Client: My target has a glutamine wedged between two glutamates near the end of a helix. The protein is a DUF4145 domain-containing protein from Monodopsidaceae, possibly just one domain of it, and the binder is a nanobody.

Target: MVKLGAAIAAIFKFLTSPTYAKNDYELAIKTSKDLEHLLEQEWGADGKGLHEKITWVQHSDSPLPDDLMRRMRFLATIRNKLIHDITYTRIEDRARFIETFERSKRELHAILVKRGKKPGPDCAIM

Starting nanobody: QVQLVESGGGLVQAEGSLRLSCLVSGDISFNNAMGWYRQAPGKQREFVARITRSGILNYADSVRGRFTISKDNSKKTLYLQMGSLQPEDTAVYYCRLSYNGSYWGQGTQVTVSS

Predicted structure:
């Protein structure tokens, strides 16, 4: 159900308080996929994973603020450690991880609002 | 299965116009980000224009003011209106749909002669 767009994600926020998976692997994977989808659909980002998509946007016509990119890379790094480092089996500061994700999403949405984003169907110009 | 089919390419003289079309077929919502890219012989594929999922339009600097991207949701068709064409616009033009990665069309050749 991740094919719902970034505008749809904003709508879901007002309907419920988010509940996050208790399993740290699930949490890290789902939050990275959420940010990847947003960058892909609203910035046209390409790349295999979250780090690569952040880099794509960094070198694009519309780079993101440095602090925002750094926060998202922090999330991507933790997700990659959980996946690839056999000794890294939990998120040390889960509350900070979640806060960093939520702040990153709010900032991305704020940028989209400034760009004149309209909720609803695709634009048809003919 | 998602399929993209471009059409509308051809040979045109400099300062002329063309409209490219990209028909999307298959079992997919037509609200994902879509765009146009192009590749000239011996060059890397480059971005031309995009409509984001939220409806924001982006253009490469080289085409801004001359090209217009648009969608027709009822026809599931993406368009690129190309005006004031120059020989440098000669390329194969590709339609892109962003959905868990990228879907690409086969491309349509645009050739602009002097």

How does it approach that glutamine?

Consultant: All the structures and outcomes here are computed, so any verdict on binding describes a modelled interface that no experiment has checked. Numbering is sequential along each chain, without an antibody scheme.

The glutamine is the target's Gln41, and the nanobody reaches it with all three CDR loops, through Ala33, Arg53 and Ser98. CDR2 also meets the target's Glu42 and Arg115, while CDR3 meets its Glu40 and Gly44. Each variant is compared with the template, meaning the best design so far, and mutations are always in the nanobody.

Client: What does Gly55→Met in CDR2 do?

Consultant: It is predicted to boost binding, and becomes the template. Gly55 only grazes the target's Cys123, and methionine has no lasting contact, so direct interactions don't explain the gain. The pose shifts, perhaps because replacing a flexible glycine alters the loop.

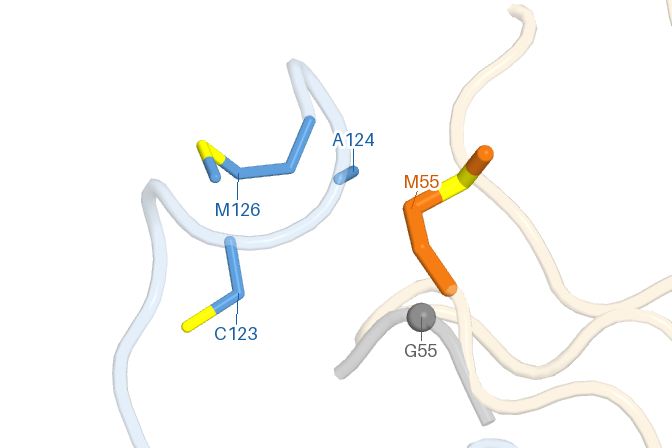
Gly55→Met near the target's Cys123, Ala124 and Met126, with the old side chain gray, the new one orange and target residues blue. In every panel, a dashed line is a polar contact in that particular model; the text goes by what most predictions agree on, which may be fewer bonds.

Client: And Ser54→Thr, next door?

Consultant: That is predicted to diminish binding, so serine stays. Both residues hydrogen-bond to the target's Glu42 through backbone and side chain, and threonine adds some packing against it. The contacts don't account for the loss, though a branched side chain may fit this spot less comfortably.

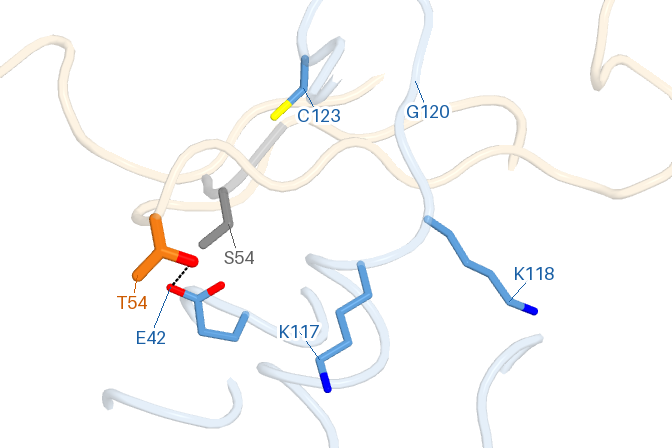
Ser54→Thr with the target's Glu42, Lys117 and Lys118.

Client: How about Asn100→Asp in CDR3?

Consultant: The prediction is diminished binding, and the template keeps asparagine. The backbone hydrogen bond to the target's Glu40 survives. Aspartate has nearly the same shape but brings a negative charge toward that glutamate, so repulsion is a plausible cause.

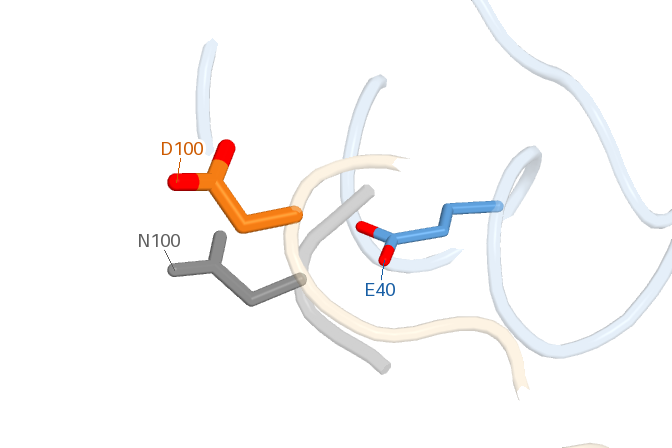
Asn100→Asp beside the target's Glu40.

Client: What about Met55→Gly with Tyr99→Pro in CDR3?

Consultant: The pair is predicted to diminish binding sharply, and is dropped. The nanobody no longer has a reliable placement. Since the starting design docks with Gly55, suspicion falls on proline. Tyr99 makes a backbone hydrogen bond to the target's Glu40, and proline, which restricts the backbone and lacks an amide hydrogen, may disrupt that arrangement.

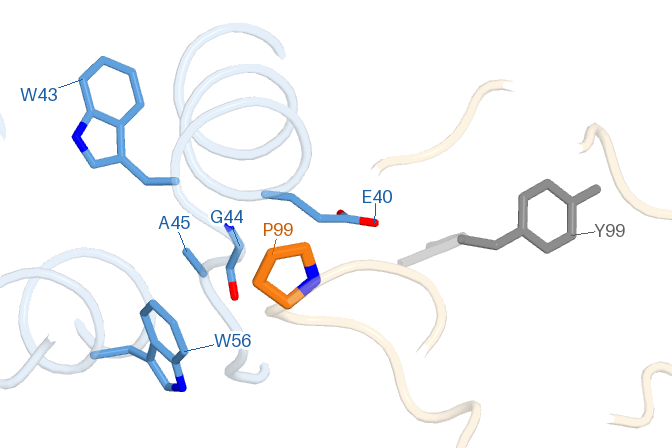
Tyr99→Pro laid onto the earlier design's pose, with the target's Glu40, Trp43 and Gly44.

Client: Suppose we combine Asn31→Leu, Ile56→Glu, Asn58→Val and Ser98→Thr?

Consultant: Together they are predicted to diminish binding, so none is kept. In CDR2, Glu56 gains a salt bridge to the target's Arg115 but gives up isoleucine's hydrophobic contact with Leu112, and Val58 loses a faint touch on the target's Asp61. Position 31 in CDR1 stays out of contact. Thr98 preserves serine's interactions, although the neighboring Tyr99 loses its backbone bond to the target's Glu40. The new salt bridge apparently cannot offset the rest.

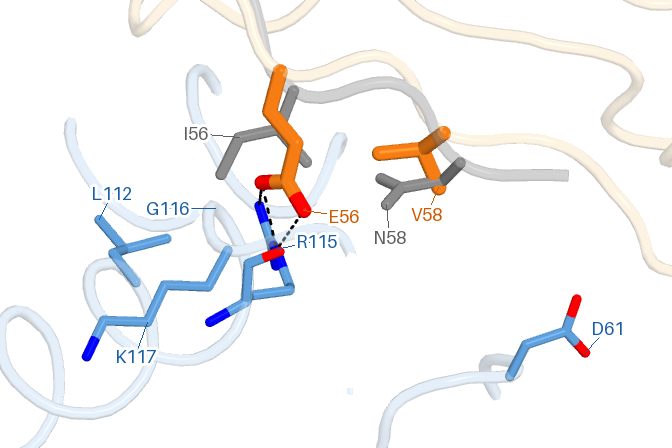
Ile56→Glu and Asn58→Val with the target's Asp61, Leu112 and Arg115.

Client: What happens with Arg53→Phe and Ser54→Asn?

Consultant: Predicted binding is greatly diminished, and the template stands. Arg53 lies against the target's Gln41 and bonds to it backbone to backbone, while Ser54 holds Glu42. The variant cannot be placed with confidence. An aromatic ring and a larger amide might disturb this polar turn, but their effects can't be separated.

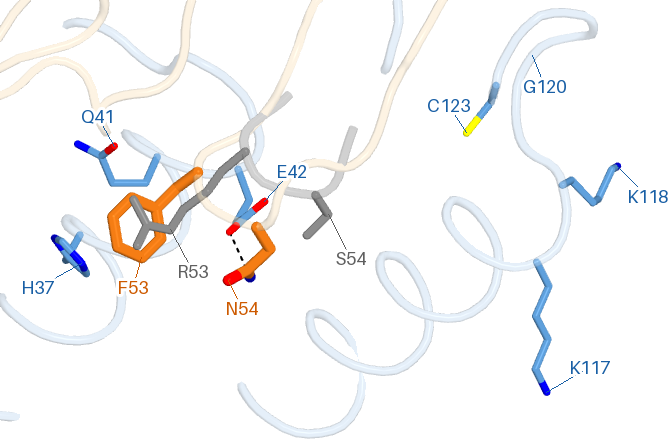
Arg53→Phe and Ser54→Asn with the target's His37, Gln41 and Glu42.

Client: And Arg50→Tyr with Thr52→Asn, also in CDR2?

Consultant: These are predicted to diminish binding severely, so both are set aside. In the template, Arg50 rests against the target's Trp43 and Gly44 and forms a salt bridge with Asp61, while Thr52 hydrogen-bonds to Glu42. Tyrosine cannot supply that charge, and asparagine puts its polar atoms farther out. Either could explain why no credible pose emerges.

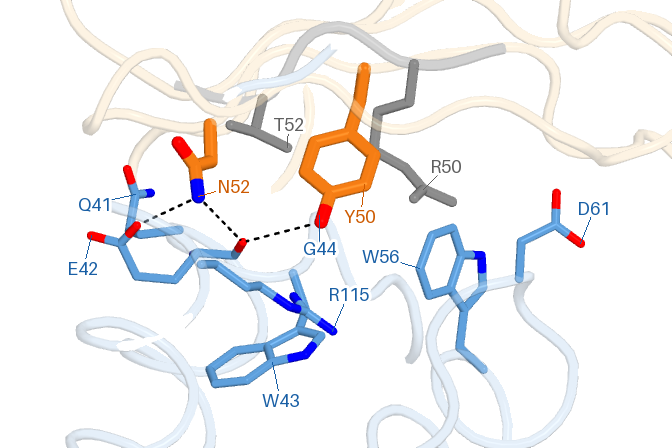
Arg50→Tyr and Thr52→Asn with the target's Glu42, Trp43, Gly44 and Asp61.

Client: The site is acidic. What do Ser54→Arg and Ser98→Arg give?

Consultant: They are predicted to diminish binding greatly, and both serines remain. Ser54 bonds to the target's Glu42, and Ser98 sits against Glu40 with its backbone bonded to Gln41. With arginines, the docking becomes uncertain. Complementary charge probably helps little where a long side chain has no room.

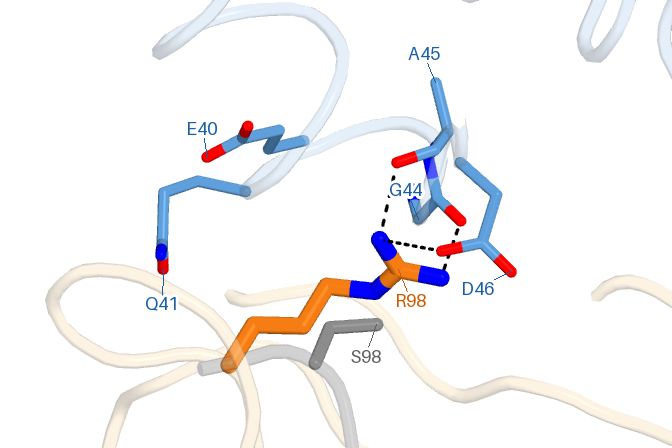
Ser98→Arg with the target's Glu40, Gln41 and Asp46.

Client: How does the set Asn32→Val, Ile56→Val, Gly101→Glu and Ser102→Ala fare?

Consultant: It is predicted to diminish binding steeply, and is discarded. In the template, Asn32 touches the target's Gln41, Ile56 covers Leu112 and Arg115, Gly101 skims Glu40, and Ser102 hydrogen-bonds to Asp46. The variant has no dependable pose. A new glutamate near the target's Glu40 could be repelled, but it is only one of four suspects.

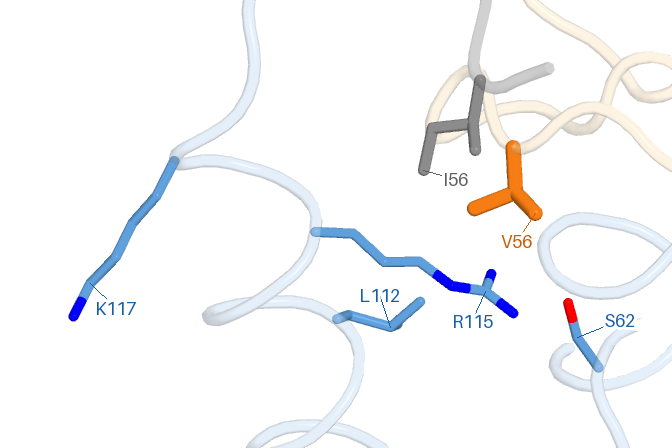
Ile56→Val with the target's Leu112 and Arg115.

Client: What about Thr52→Glu, Ile56→Glu, Arg96→Lys and Asn100→Ile?

Consultant: A large loss of binding is predicted, with no trustworthy pose, so the template is unchanged. Thr52's hydrogen-bond partner is the target's Glu42, which a glutamate would probably repel. The variant also replaces the hydrophobic Ile56 and two CDR3 residues: Arg96, which bonds to the backbone of the target's Gly44, and Asn100, whose own backbone bonds to Glu40. No single mutation can be blamed.

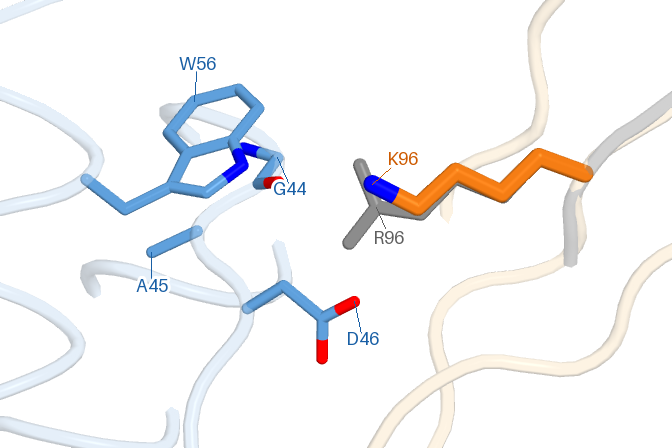
Arg96→Lys laid onto the earlier design's pose, with the target's Gly44, Asp46 and Trp56.

Client: And Asn31→Asp with Arg50→Pro?

Consultant: Binding is predicted to be heavily diminished, and neither is retained. The model finds no convincing placement. Asn31 has no stable contact to lose, whereas proline removes Arg50's salt bridge to the target's Asp61 and could distort the nanobody's strand. That makes proline the likelier cause, though it isn't tested alone.

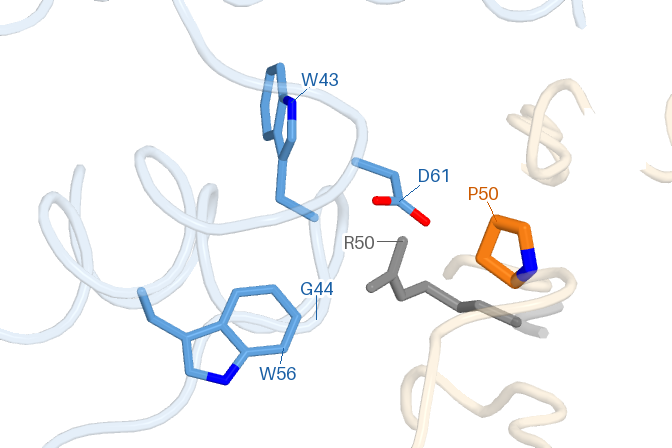
Arg50→Pro with the target's Trp43, Gly44 and Asp61.

Client: What does Ala33→Phe in CDR1 do?

Consultant: This mutation is predicted to boost binding, and joins Met55 in the template. Phenylalanine keeps alanine's backbone bond and packing with the target's Gln41, and extends over Trp43 and Gly44. Glycine leaves the backbone exposed, which likely suits a flat ring.

The pose shifts too. The nanobody's Asn32 gains a hydrogen bond to Gln41, Arg96 takes over from Arg50 in lying against Gly44, and Arg50 comes near the target's like-charged Arg115. The nanobody's Ser98 loses its packing with Glu40, and Tyr99 its backbone bond there.

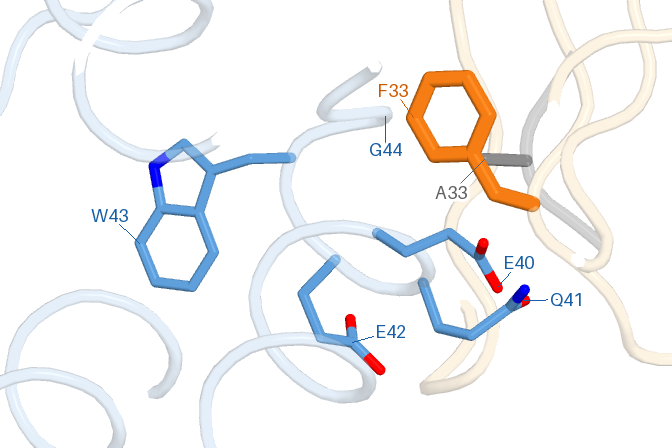
Ala33→Phe with the target's Gln41, Trp43 and Gly44.

Client: Now take Arg53→Glu, Ser54→Arg, Ile56→Asn and Arg96→Ser.

Consultant: That combination is predicted to diminish binding drastically, and is not adopted. It replaces residues touching the target's Gln41, Glu42 and Gly44, along with the isoleucine now covering Leu112, Arg115 and Gly116. No pose is well supported. Adding an acid near the target's glutamates and removing hydrophobic cover could both contribute.

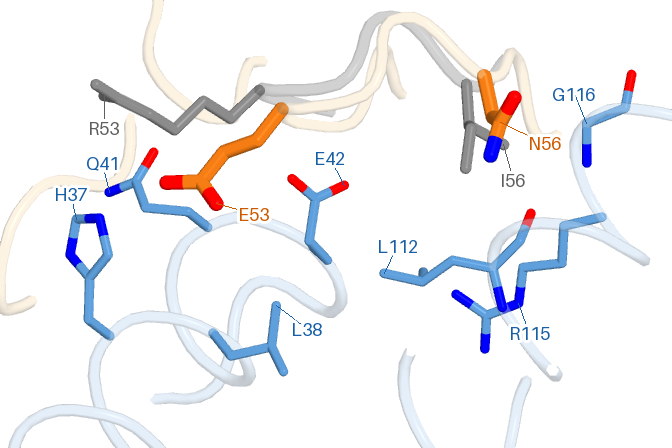
Arg53→Glu and Ile56→Asn laid onto the earlier design's pose, with the target's Gln41, Glu42, Leu112 and Arg115.

Client: How about Asn32→Ser with Phe33→Lys?

Consultant: The predictions show strongly diminished binding, so the template holds. Asn32 hydrogen-bonds to the target's Gln41, and Phe33 spans Gln41, Trp43 and Gly44. With both replaced, the nanobody's position is unresolved, and this pair alone can't tell us which loss matters more.

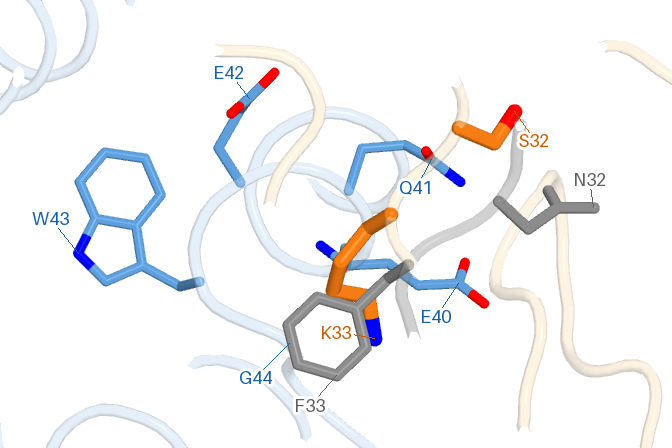
Phe33→Lys and Asn32→Ser with the target's Gln41, Trp43 and Gly44.

Client: And Asn58→Asp with Arg96→Lys?

Consultant: They are predicted to boost binding, and both enter the template. Asn58 only brushes the target's Arg115, whereas aspartate forms a salt bridge with it. Lys96 keeps the hydrogen bond to the target's Gly44 backbone and trades packing there for a salt bridge to Asp46. The nanobody's Ser98 regains contact with Glu40, although its Arg64 comes near the target's like-charged Lys118. The new charge pairs plausibly drive the gain, but their shares are unknown.

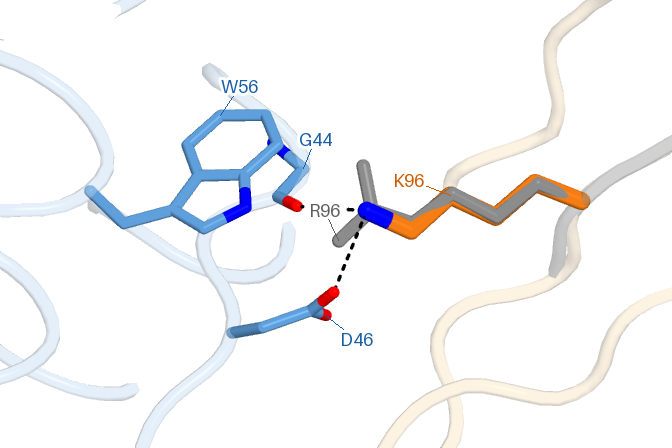
Arg96→Lys with the old binder laid onto the new pose, showing the target's Gly44, Asp46 and Trp56.

Client: What about Phe33→Lys alone?

Consultant: By itself it is predicted to diminish binding greatly, so phenylalanine stays. The ring's contacts with the target's Gln41, Trp43 and Gly44 give way to an uncertain pose. Since alanine also docks from this position, losing the ring is probably not the whole problem. Burying a charge there may be costly.

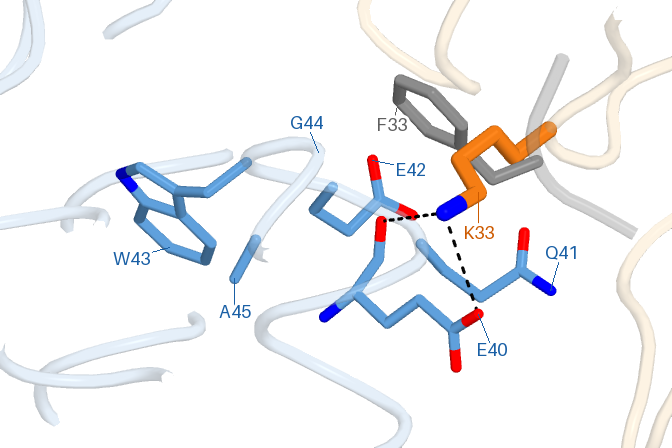
Phe33→Lys with the target's Gln41, Trp43 and Gly44.

Client: What comes of Asn32→Ser, Leu57→Ile, Tyr99→Ser and Ser102→Ala?

Consultant: Boosted binding is predicted, and all four are carried forward. The contacts don't explain why. Ser32 loses the hydrogen bond to the target's Gln41, and Ala102 the one to Asp46, each keeping just a light touch. Position 57 stays out of contact, and position 99 still only skims the target's Glu40 and Gln41. Those two hydrogen bonds seem dispensable in this combination.

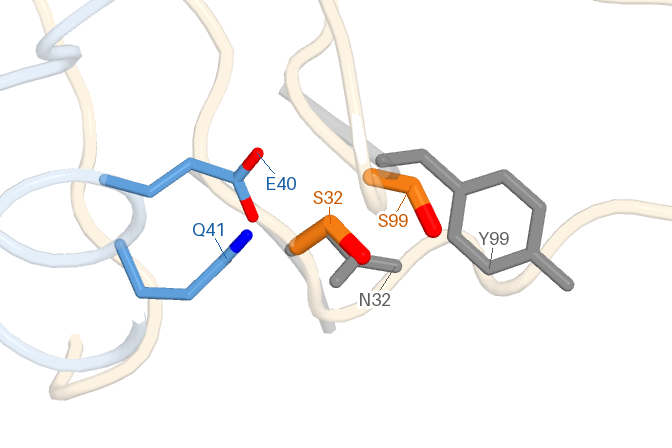
Tyr99→Ser and Asn32→Ser with the target's Glu40 and Gln41.

Client: And Arg50→His with Ile57→Glu?

Consultant: This variant is predicted to diminish binding, and is left behind. Histidine escapes arginine's closeness to the target's Arg115 but loses the salt bridge to Asp61. Glu57, like isoleucine, finds no regular partner, and the nanobody's Asp58 loses its bridge to Arg115. The missing charge pairs probably outweigh any relief from repulsion.

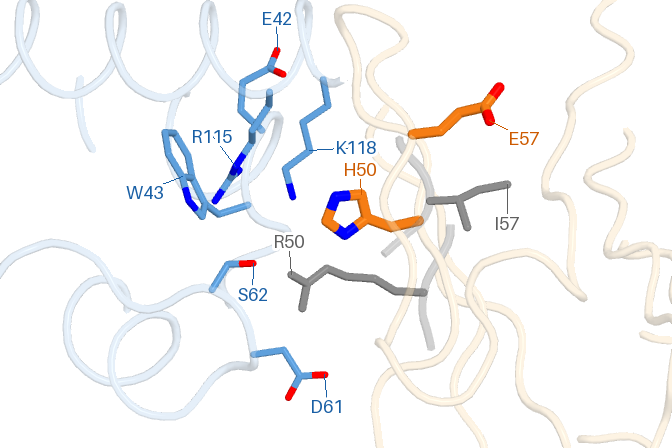
Arg50→His and Ile57→Glu with the target's Asp61, Arg115 and Lys118.

Client: What about Arg53→Lys with Tyr59→Thr, both in CDR2?

Consultant: Predicted binding is essentially unchanged, so the template stays. Lysine reproduces arginine's packing and backbone bond with the target's Gln41, as might be expected of another long, basic side chain. Neither residue at position 59 engages the target consistently.

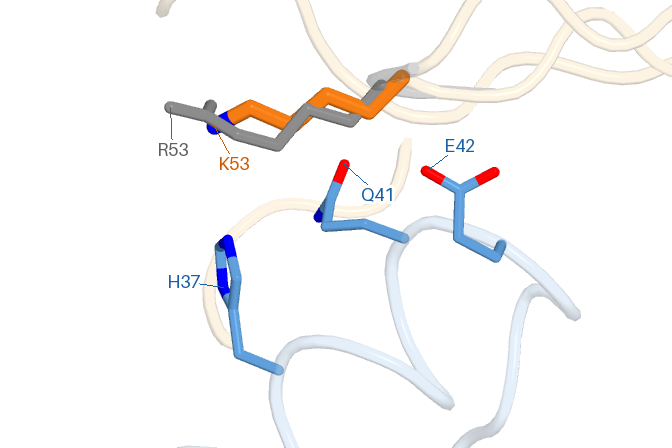
Arg53→Lys with the target's His37, Gln41 and Glu42.

Client: Which design is best overall?

Consultant: The current template, which carries Asn32→Ser, Ala33→Phe, Gly55→Met, Leu57→Ile, Asn58→Asp, Arg96→Lys, Tyr99→Ser and Ser102→Ala. Its modelled interface is confident, and it is predicted to bind far better than the start.

Final nanobody: QVQLVESGGGLVQAEGSLRLSCLVSGDISFNSFMGWYRQAPGKQREFVARITRSMIIDYADSVRGRFTISKDNSKKTLYLQMGSLQPEDTAVYYCKLSSNGAYWGQGTQVTVSS

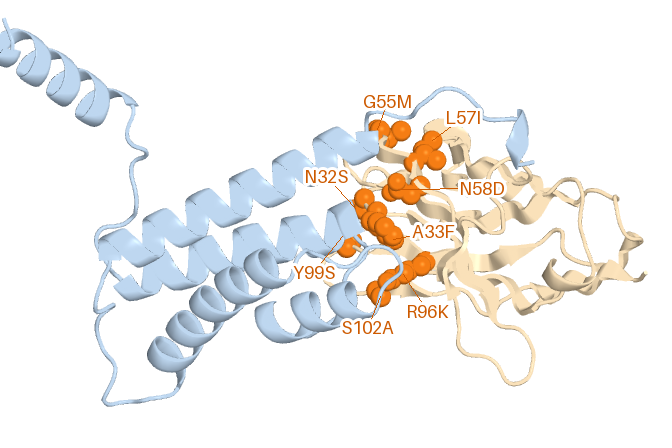
The whole final complex, with the target pale blue, the nanobody pale orange and side chains that differ from the start as orange spheres.

Client: So what does this target want from a binder?

Consultant: The predictions favor a close fit along the target's Glu40 to Gly44. Binder positions 33, 53 and 98 make backbone hydrogen bonds to Gln41, and positions 100 and 101 to Glu40. Side chains there are favored to be aromatic at 33, long and basic at 53, small at 98 and uncharged at 100. Thr52 and Ser54 supply compact hydroxyl partners for the target's Glu42.

Around that core, the predictions favor hydrophobic Ile56 over the target's Leu112, Arg115 and Gly116, plus matched charges: the binder's Arg50 with Asp61, Asp58 with Arg115, and Lys96 with Asp46. Met55 is favored too, for no clear contact reason.

They disfavor lysine at binder position 33, threonine at 54, aspartate at 100 and proline at 99. Replacing Arg50 or putting arginines in place of the interface serines also fares poorly in the models, though that evidence comes only from combined mutations.